Q: The target is a rhodanese domain-containing protein from the Chlorella clade: MSTTAAVGLLAPARVKALLRGAEGGEDKVLVIDVRDSDFAGGHIRGAVNIAAETFCDDNRVDELVALCQGMDTVVLHCFLSQQRGPFCAQRLAERMEEAGGAHPEVCVMAGGWRRFRRELKEDDYDLVEDYVD

The starting design is a 71-residue minibinder: QPFDLKKMFKEVGDPEEYFRTLLFFIEFRTRLFKLMESGEDPFFDEEEKKEIRATYEELMELEAEFLKENQ

Here is the predicted structure of the unmutated complex.
């Protein structure tokens, strides 16, 4: 029986720090937002929106593994990051390990979009797109 | 939108992948519970804690059902 792939957990503040570090040419970060009907209302700048159902298809997940090549960290989240986000992160991490070679750290953003939005400060609004207050 | 855990796991057709995914969720939730109990829990407010506890109970029911059907 295979071991479960490792998936990290990051608070929204750490995700903000990663996004700010990437602006300065530090580690490369990709955010994958797995919301579907609840995606409206704003999202993290540069996030790729891929509905969680996509992660049930091995071929589709393998395409995402390729998309993540060259990243240092991939952060997944949904609205709450309690079900969809962790599921997708686990699927992605498993397929990355099966593909072999070096791969990014795969993490879930705790609290999801709800928490990230709630913790936005005045200087943080450049980190979101399509935001509706 | 209500999260539909059973629907999501139904899309994972292979029983071994279903069970491995279920175990991941249980381990992930256990880690969340430990964070919530530590007294150094900056991650979760009370609404989130209530949600996490309810979800964990649901996962434990799914595990029990799977084990009965796939001994």
């Amino acid at each position: 029986m295979s071991t479960t792939a490792a998936v990290g957990l990051l608070a929204p503040a750490r995700v903000k720090a990663l996004l700010r570090g990437a602006e300065g040419g530090e580690d490369k970060v990709l955010v994958i937002d797995v919301r579907d009907s609840d995606f409206a209302g704003g999202h993290i700048r540069g996030a790729v929106n891929i509905a969680a159902e996509t992660f049930c298809d091995d071929n589709r997940v393998d395409e995402l593994v390729a998309l993540c090549q060259g990243m240092d960290t991939v952060v997944l989240h949904c609205f709450l990051s309690q079900q969809r986000g962790p599921f997708c992160a686990q699927r992605l991490a498993e397929r990355m390990e099966e593909a072999g070679g070096a791969h990014p750290e795969v993490c879930v953003m705790a609290g999801g979009w709800r928490r990230f939005r709630r913790e936005l400060k005045e200087d943080d609004y450049d980190l979101v797109e399509d935001y509706v207050d | 939108q209500p999260f539909d855990l059973k629907k999501m796991f139904k899309e994972v057709g292979d029983p071994e992948e279903y069970f491995r995914t279920l175990l991941f969720f249980i381990e992930f939730r256990t880690r969340l519970f430990k964070l919530m109990e530590s007294g150094e829990d900056p991650f979760f407010d009370e609404e989130e804690k209530k949600e996490i506890r309810a979800t964990y109970e649901e996962l434990m029911e799914l595990e029990a059902e799977f084990l009965k059907e796939n001994q």

Where do they meet?

A: The binder's second helix lays phenylalanines across a hydrophobic patch formed by target Val7, Leu9, Pro86, Phe87 and Val108. Target Gln82 and Gln83 offer hydrogen bonds, while target Arg114, Arg115 and Arg118 face acidic binder residues. All structures and outcomes here are computed, and none has been tested by experiment.

Q: Binder Phe24, in helix 2, rests against target Thr4, Val7, Pro86 and Gln90, and binder loop residue Asp45 pairs with target Arg118. What does F24Y+D45S do?

A: It ranks worse, and no reliable pose emerges. A hydroxyl on the hydrophobic face or the missing charge could be responsible.

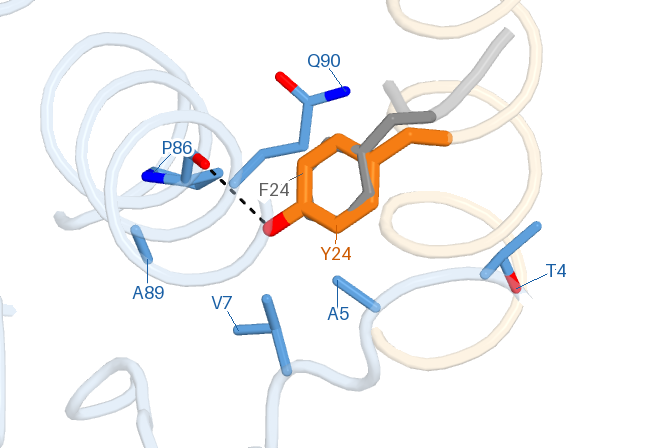
F24Y near target Val7, Pro86 and Gln90, with the old side chain gray, the new one orange and target residues blue. Here and below, any dashes link polar atoms that lie close in one sampled model; the text counts only contacts that most of the models share.

Q: And F3S+M8Q? Binder Phe3, in the opening loop, touches target Gln83 and Arg84, and Met8 in binder helix 1 touches target Phe87.

A: This mutant is inferior by the score and cannot be placed with confidence. Both substitutions make hydrophobic side chains polar, which probably costs packing.

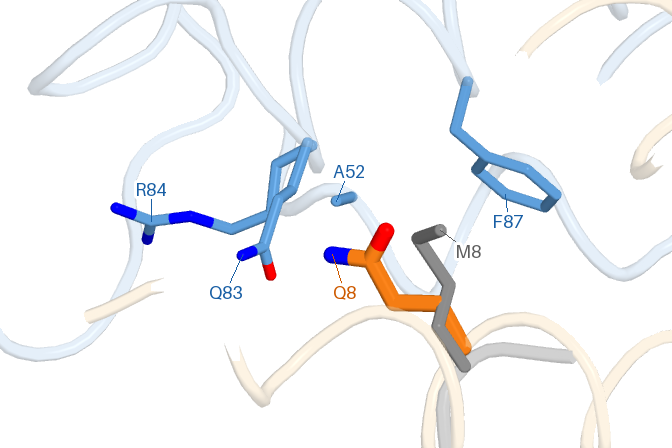
M8Q beside target Gln83, Arg84 and Phe87.

Q: Binder Arg29, in helix 2, lies against target Gln82 and hydrogen-bonds to its backbone. What about R29M?

A: The ranking hardly moves. Methionine only grazes Gln82, so arginine's charge and hydrogen bond appear dispensable. The starting design remains the reference.

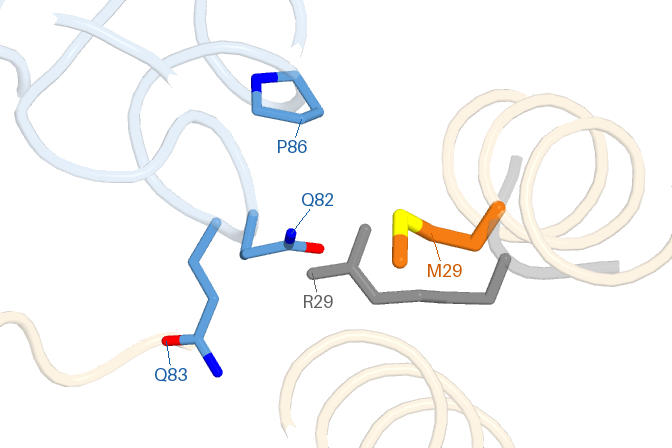
R29M with target Gln82, Gln83 and Pro86.

Q: F24W+E48D changes binder Phe24 on the hydrophobic patch and binder Glu48, which pairs with target Arg115 from helix 3. How does it fare?

A: It is predicted to diminish binding, with no dependable pose. Tryptophan may be too bulky, or aspartate too short, but their effects cannot be separated.

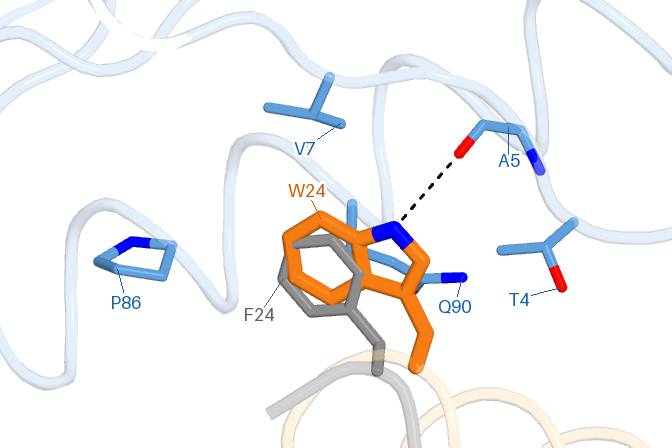
F24W among target Thr4, Val7, Pro86 and Gln90.

Q: What about D4V+F43G? Binder Asp4, in helix 1, has no lasting contact. Binder loop residue Phe43 touches target Ala11 and Ala110, with a backbone hydrogen bond to target Arg115.

A: The mutant ranks better and becomes the reference. Binder Val4 brushes target Gln83, and binder Gly43 makes a backbone hydrogen bond to target Arg118. Binder Asp41 and Asp45 gain salt bridges to target Arg115 and Arg114, respectively, while binder Glu48 loses its own. Glycine may let the acidic loop settle against the arginines, though valine could also contribute.

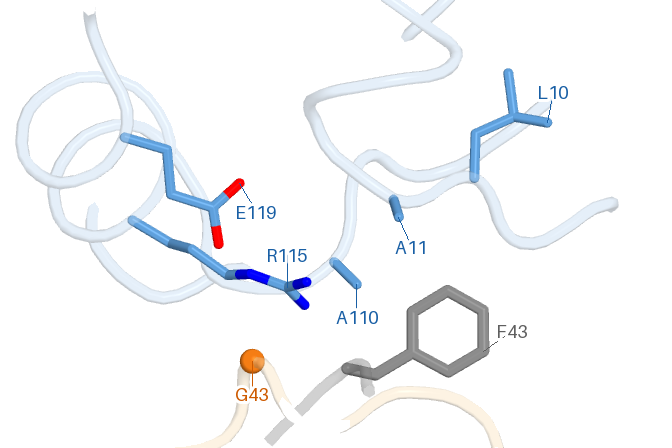
F43G near target Ala11, Ala110 and Arg115.

Q: Binder Asp45 now pairs with target Arg114 and Arg118, while Glu51 in binder helix 3 skims target Gln82. What does D45T+E51Q do?

A: The modelled interaction gets weaker. Threonine scarcely reaches target Arg118, and glutamine only brushes target Leu80 and Gln82. Removing negative charge beside an arginine cluster is the likely cost.

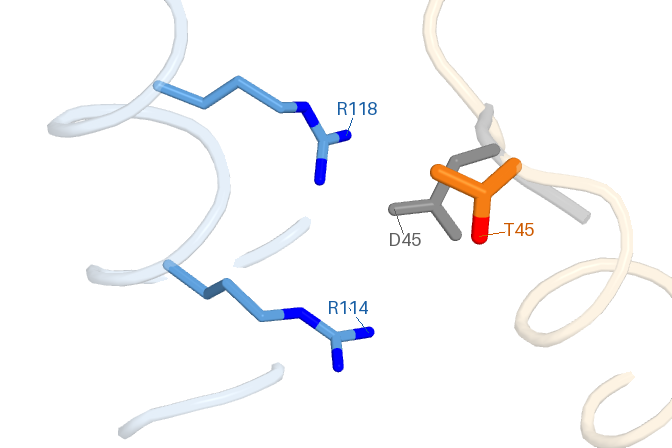
D45T facing target Arg114 and Arg118.

Q: Binder Leu23, in helix 2, has no consistent target contact. Does L23A matter?

A: It ranks about level, so the reference stays. Alanine makes only glancing contact with target Thr4, suggesting a peripheral position.

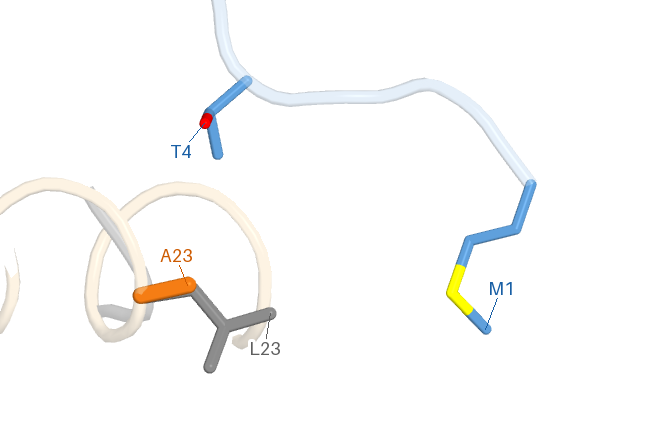
L23A near target Met1 and Thr4.

Q: Binder Leu5, in helix 1, meets target Gln83 through packing and a backbone hydrogen bond. Binder Glu17, in helix 2, pairs with target Arg91. What happens with L5E+E17M?

A: That ranks worse. The new glutamate hardly meets Gln83, and methionine lies against target Cys56. Target Arg91 loses its salt bridge and sits near binder Arg20, so both lost packing and repulsion may contribute.

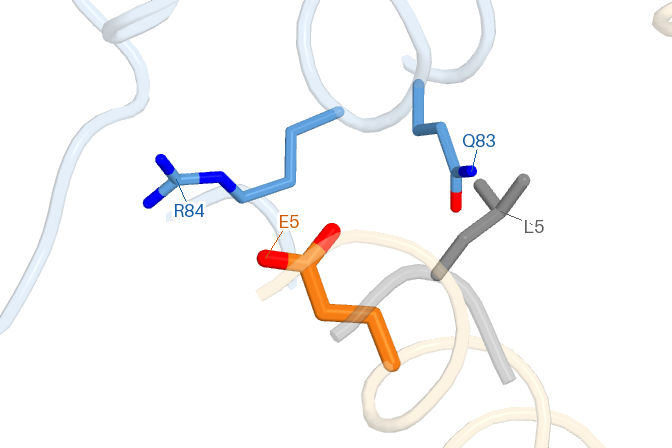
L5E near target Gln83 and Arg84, with the old binder laid onto the new pose.

Q: In the reference, binder Arg29 hydrogen-bonds to the backbone and side chain of target Gln82. What about R29Y?

A: Tyrosine is superior by the score and is carried forward. It keeps the backbone bond and packs against Gln82. Elsewhere, binder Glu40 pairs with target Arg14 and binder Phe44 meets target Gly111, while some other loop contacts disappear. Since methionine makes no difference here, a ring bearing a hydrogen-bond donor may be what helps.

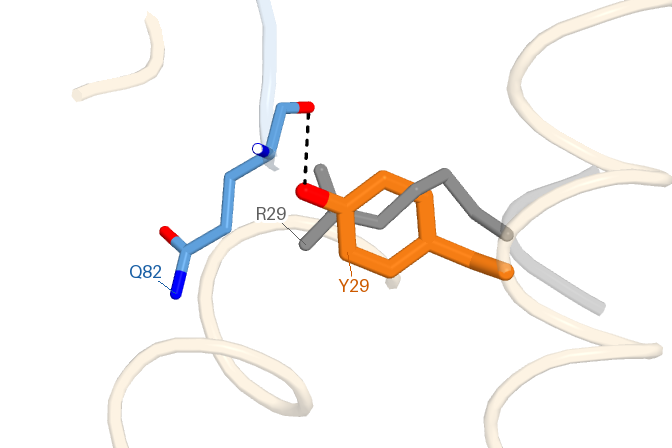
R29Y beside target Gln82.

Q: And M8L+F25T? Binder Met8 touches target Gln83, Arg84 and Phe87, and binder Phe25, in helix 2, covers target Gln83, Pro86 and Phe87.

A: The modelled interaction weakens. The pose shifts, with leucine reaching target Ala52, Glu53 and Cys56, and threonine just grazing target Gln90. Binder Phe24 also loses target Val7 and Pro86. Removing the ring may unseat helix 2, although neither substitution is tested alone.

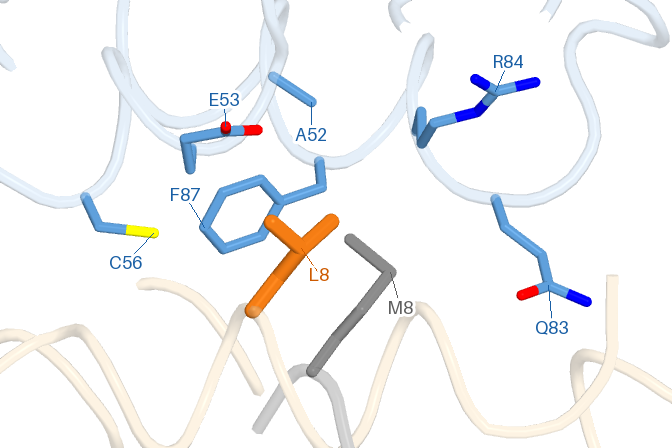
M8L among target Ala52, Cys56, Arg84 and Phe87.

Q: F25M+E27S replaces that same ring, along with Glu27 in binder helix 2, which has no stable target contact. What is the result?

A: It ranks worse. Methionine retains target Pro86 but not Gln83 or Phe87, and serine finds no steady partner. A flexible chain probably cannot cover the surface as the ring does.

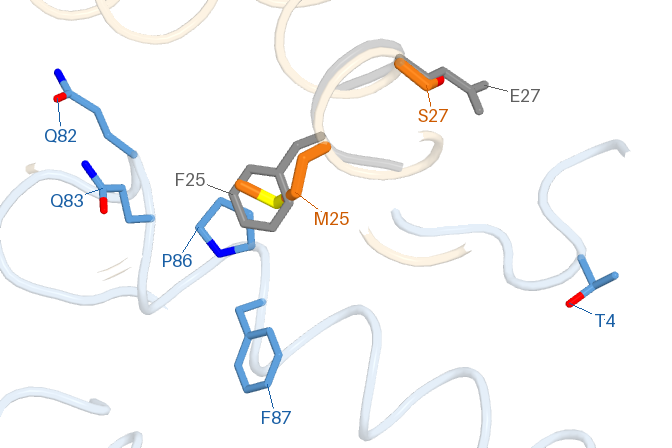
F25M+E27S with target Gln83, Pro86 and Phe87.

Q: Binder loop residue Glu40 forms a salt bridge with target Arg14. How does E40W do?

A: It is predicted to diminish binding sharply. Tryptophan settles on target Leu9, binder Leu35 loses its contact there, and contacts at the binder's N-terminus rearrange. The bulky ring may disturb the fit, but these changes do not clearly explain so large a drop.

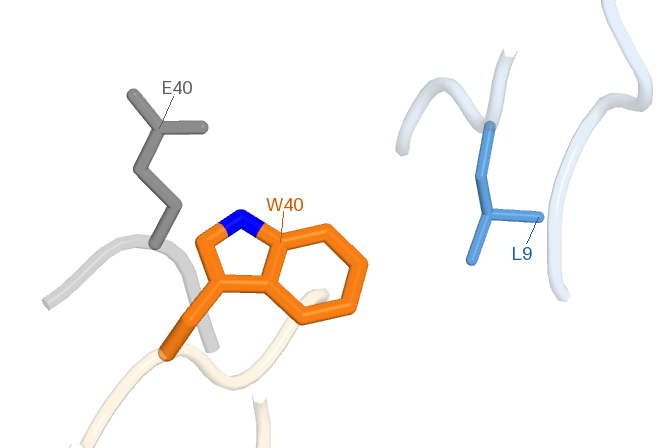
E40W near target Leu9, with the old binder overlaid on the new pose.

Q: What of L5I, where binder Leu5 has packing and a backbone hydrogen bond with target Gln83?

A: The score is essentially unchanged, and leucine stays. Isoleucine touches Gln83 only lightly, but binder Val4 gains a backbone hydrogen bond to it, perhaps compensating.

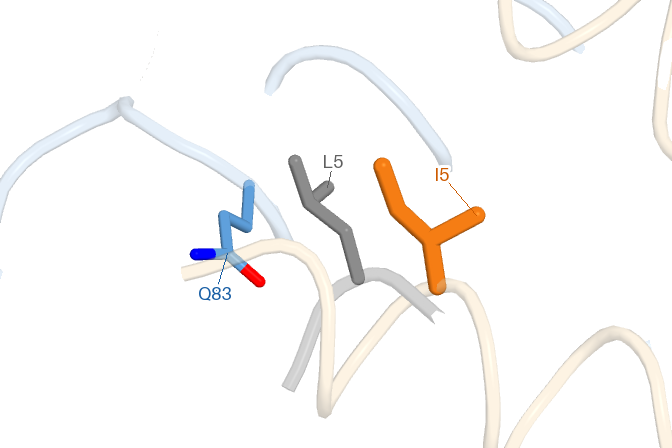
L5I beside target Gln83.

Q: Binder Phe25 covers target Gln83, Pro86 and Phe87. One turn along, binder Phe28 covers target Leu9, Pro86 and Val108. What does F25L+F28I give?

A: A mutant that ranks far worse, without a trustworthy pose. Both replacements are hydrophobic, so size and aromatic shape probably matter at one or both positions.

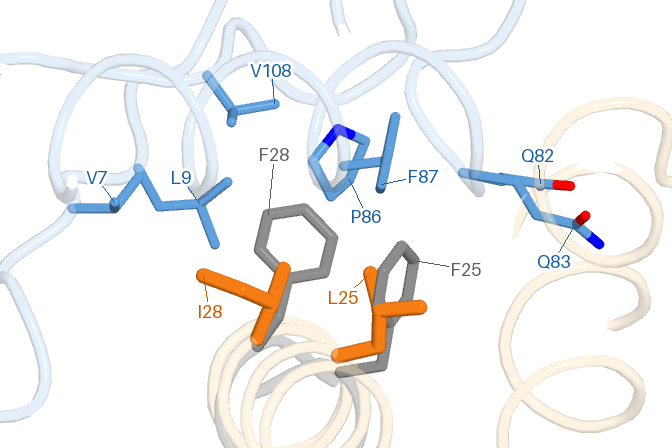
F25L+F28I with target Leu9, Pro86, Phe87 and Val108.

Q: Binder Glu48 now forms salt bridges with target Arg114, Arg115 and Arg118. What about E48M?

A: It roughly ties with the reference and is not kept. Methionine skims target Gln82, Gly111, Arg114 and Arg115. Binder Asp41 and Glu47 pick up bridges to the arginines, suggesting that neighboring acids can stand in. The bridge from binder Glu40 to target Arg14 also disappears, so it seems inessential.

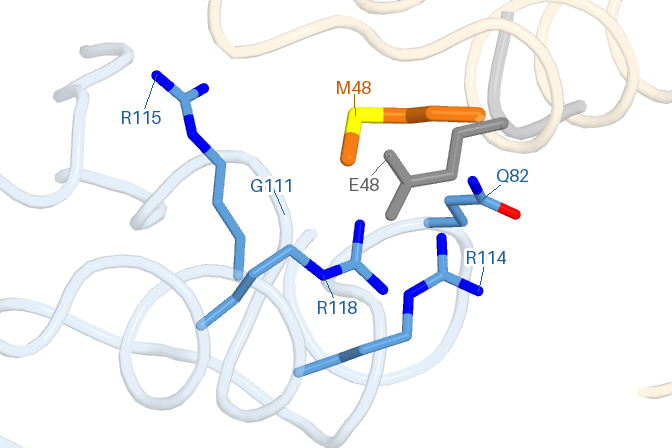
E48M facing target Arg114, Arg115 and Arg118.

Q: Binder Val12, in helix 1, has no persistent contact in the reference, and binder Thr21, in helix 2, just reaches target Phe87 and Gln90. How does V12L+T21M fare?

A: It is predicted to boost binding greatly and becomes the reference. Both new side chains pack against target Phe87 and Arg91, and methionine also meets target Gln90. The longer chains plausibly fill spare space around Phe87, though their separate shares are unknown. Binder Gln1 also gains contacts, while binder Tyr29 loses its packing but keeps its hydrogen bond.

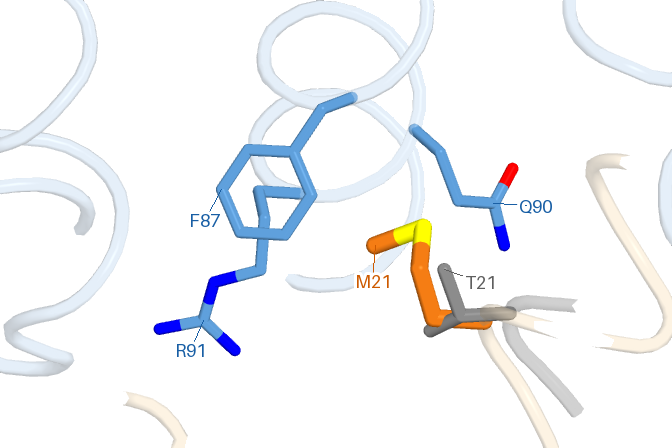
T21M beside target Phe87, Gln90 and Arg91.

Q: At the binder's N-terminus, Gln1 now rests on target Leu80 and hydrogen-bonds to target Gln82. What does Q1N do?

A: By the score, it is inferior. Asparagine makes a backbone hydrogen bond to target Gln83 instead, and binder Val4 and Ile52 lose packing. The shorter side chain probably cannot reach glutamine's partners.

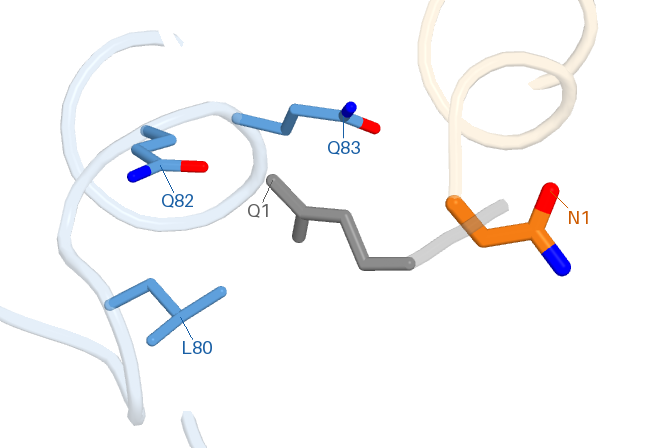
Q1N with target Leu80, Gln82 and Gln83.

Q: Which design comes out best overall?

A: The one carrying D4V+V12L+T21M+R29Y+F43G, which ranks far better than the start and has a confidently predicted interface: QPFVLKKMFKELGDPEEYFRMLLFFIEFYTRLFKLMESGEDPGFDEEEKKEIRATYEELMELEAEFLKENQ

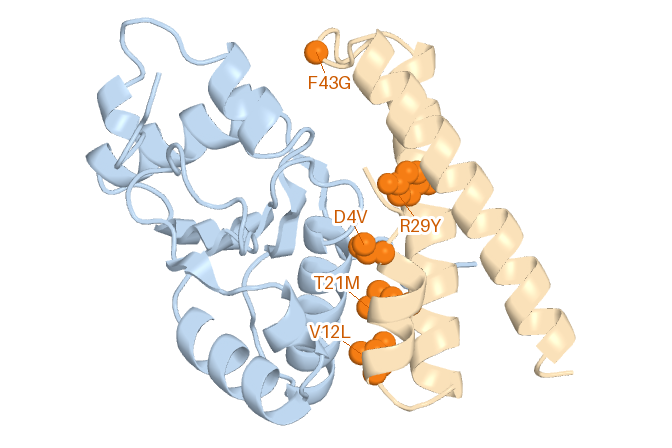
The final complex, with the target pale blue, the binder pale orange and side chains that differ from the start as orange spheres.

Q: So what does this target want from a binder?

A: The predictions favor phenylalanines at binder positions 24, 25 and 28, over the patch around target Pro86, with leucine at 12 and methionine at 21 against target Phe87. Much of that evidence comes from paired substitutions, so individual contributions are uncertain.

Near target Gln82, they favor side chains with reach and hydrogen-bonding ability, such as binder Tyr29 and Gln1. Opposite the target's arginine cluster, they favor acids at binder positions 41, 45, 47 and 51, possibly helped by glycine at 43. Binder positions 23 and 48 tolerate alanine and methionine, respectively.

The predictions argue against shrinking the central aromatics, making helix 1's hydrophobic contacts polar, neutralizing binder Asp45 and Glu51 together, or placing tryptophan at binder position 40.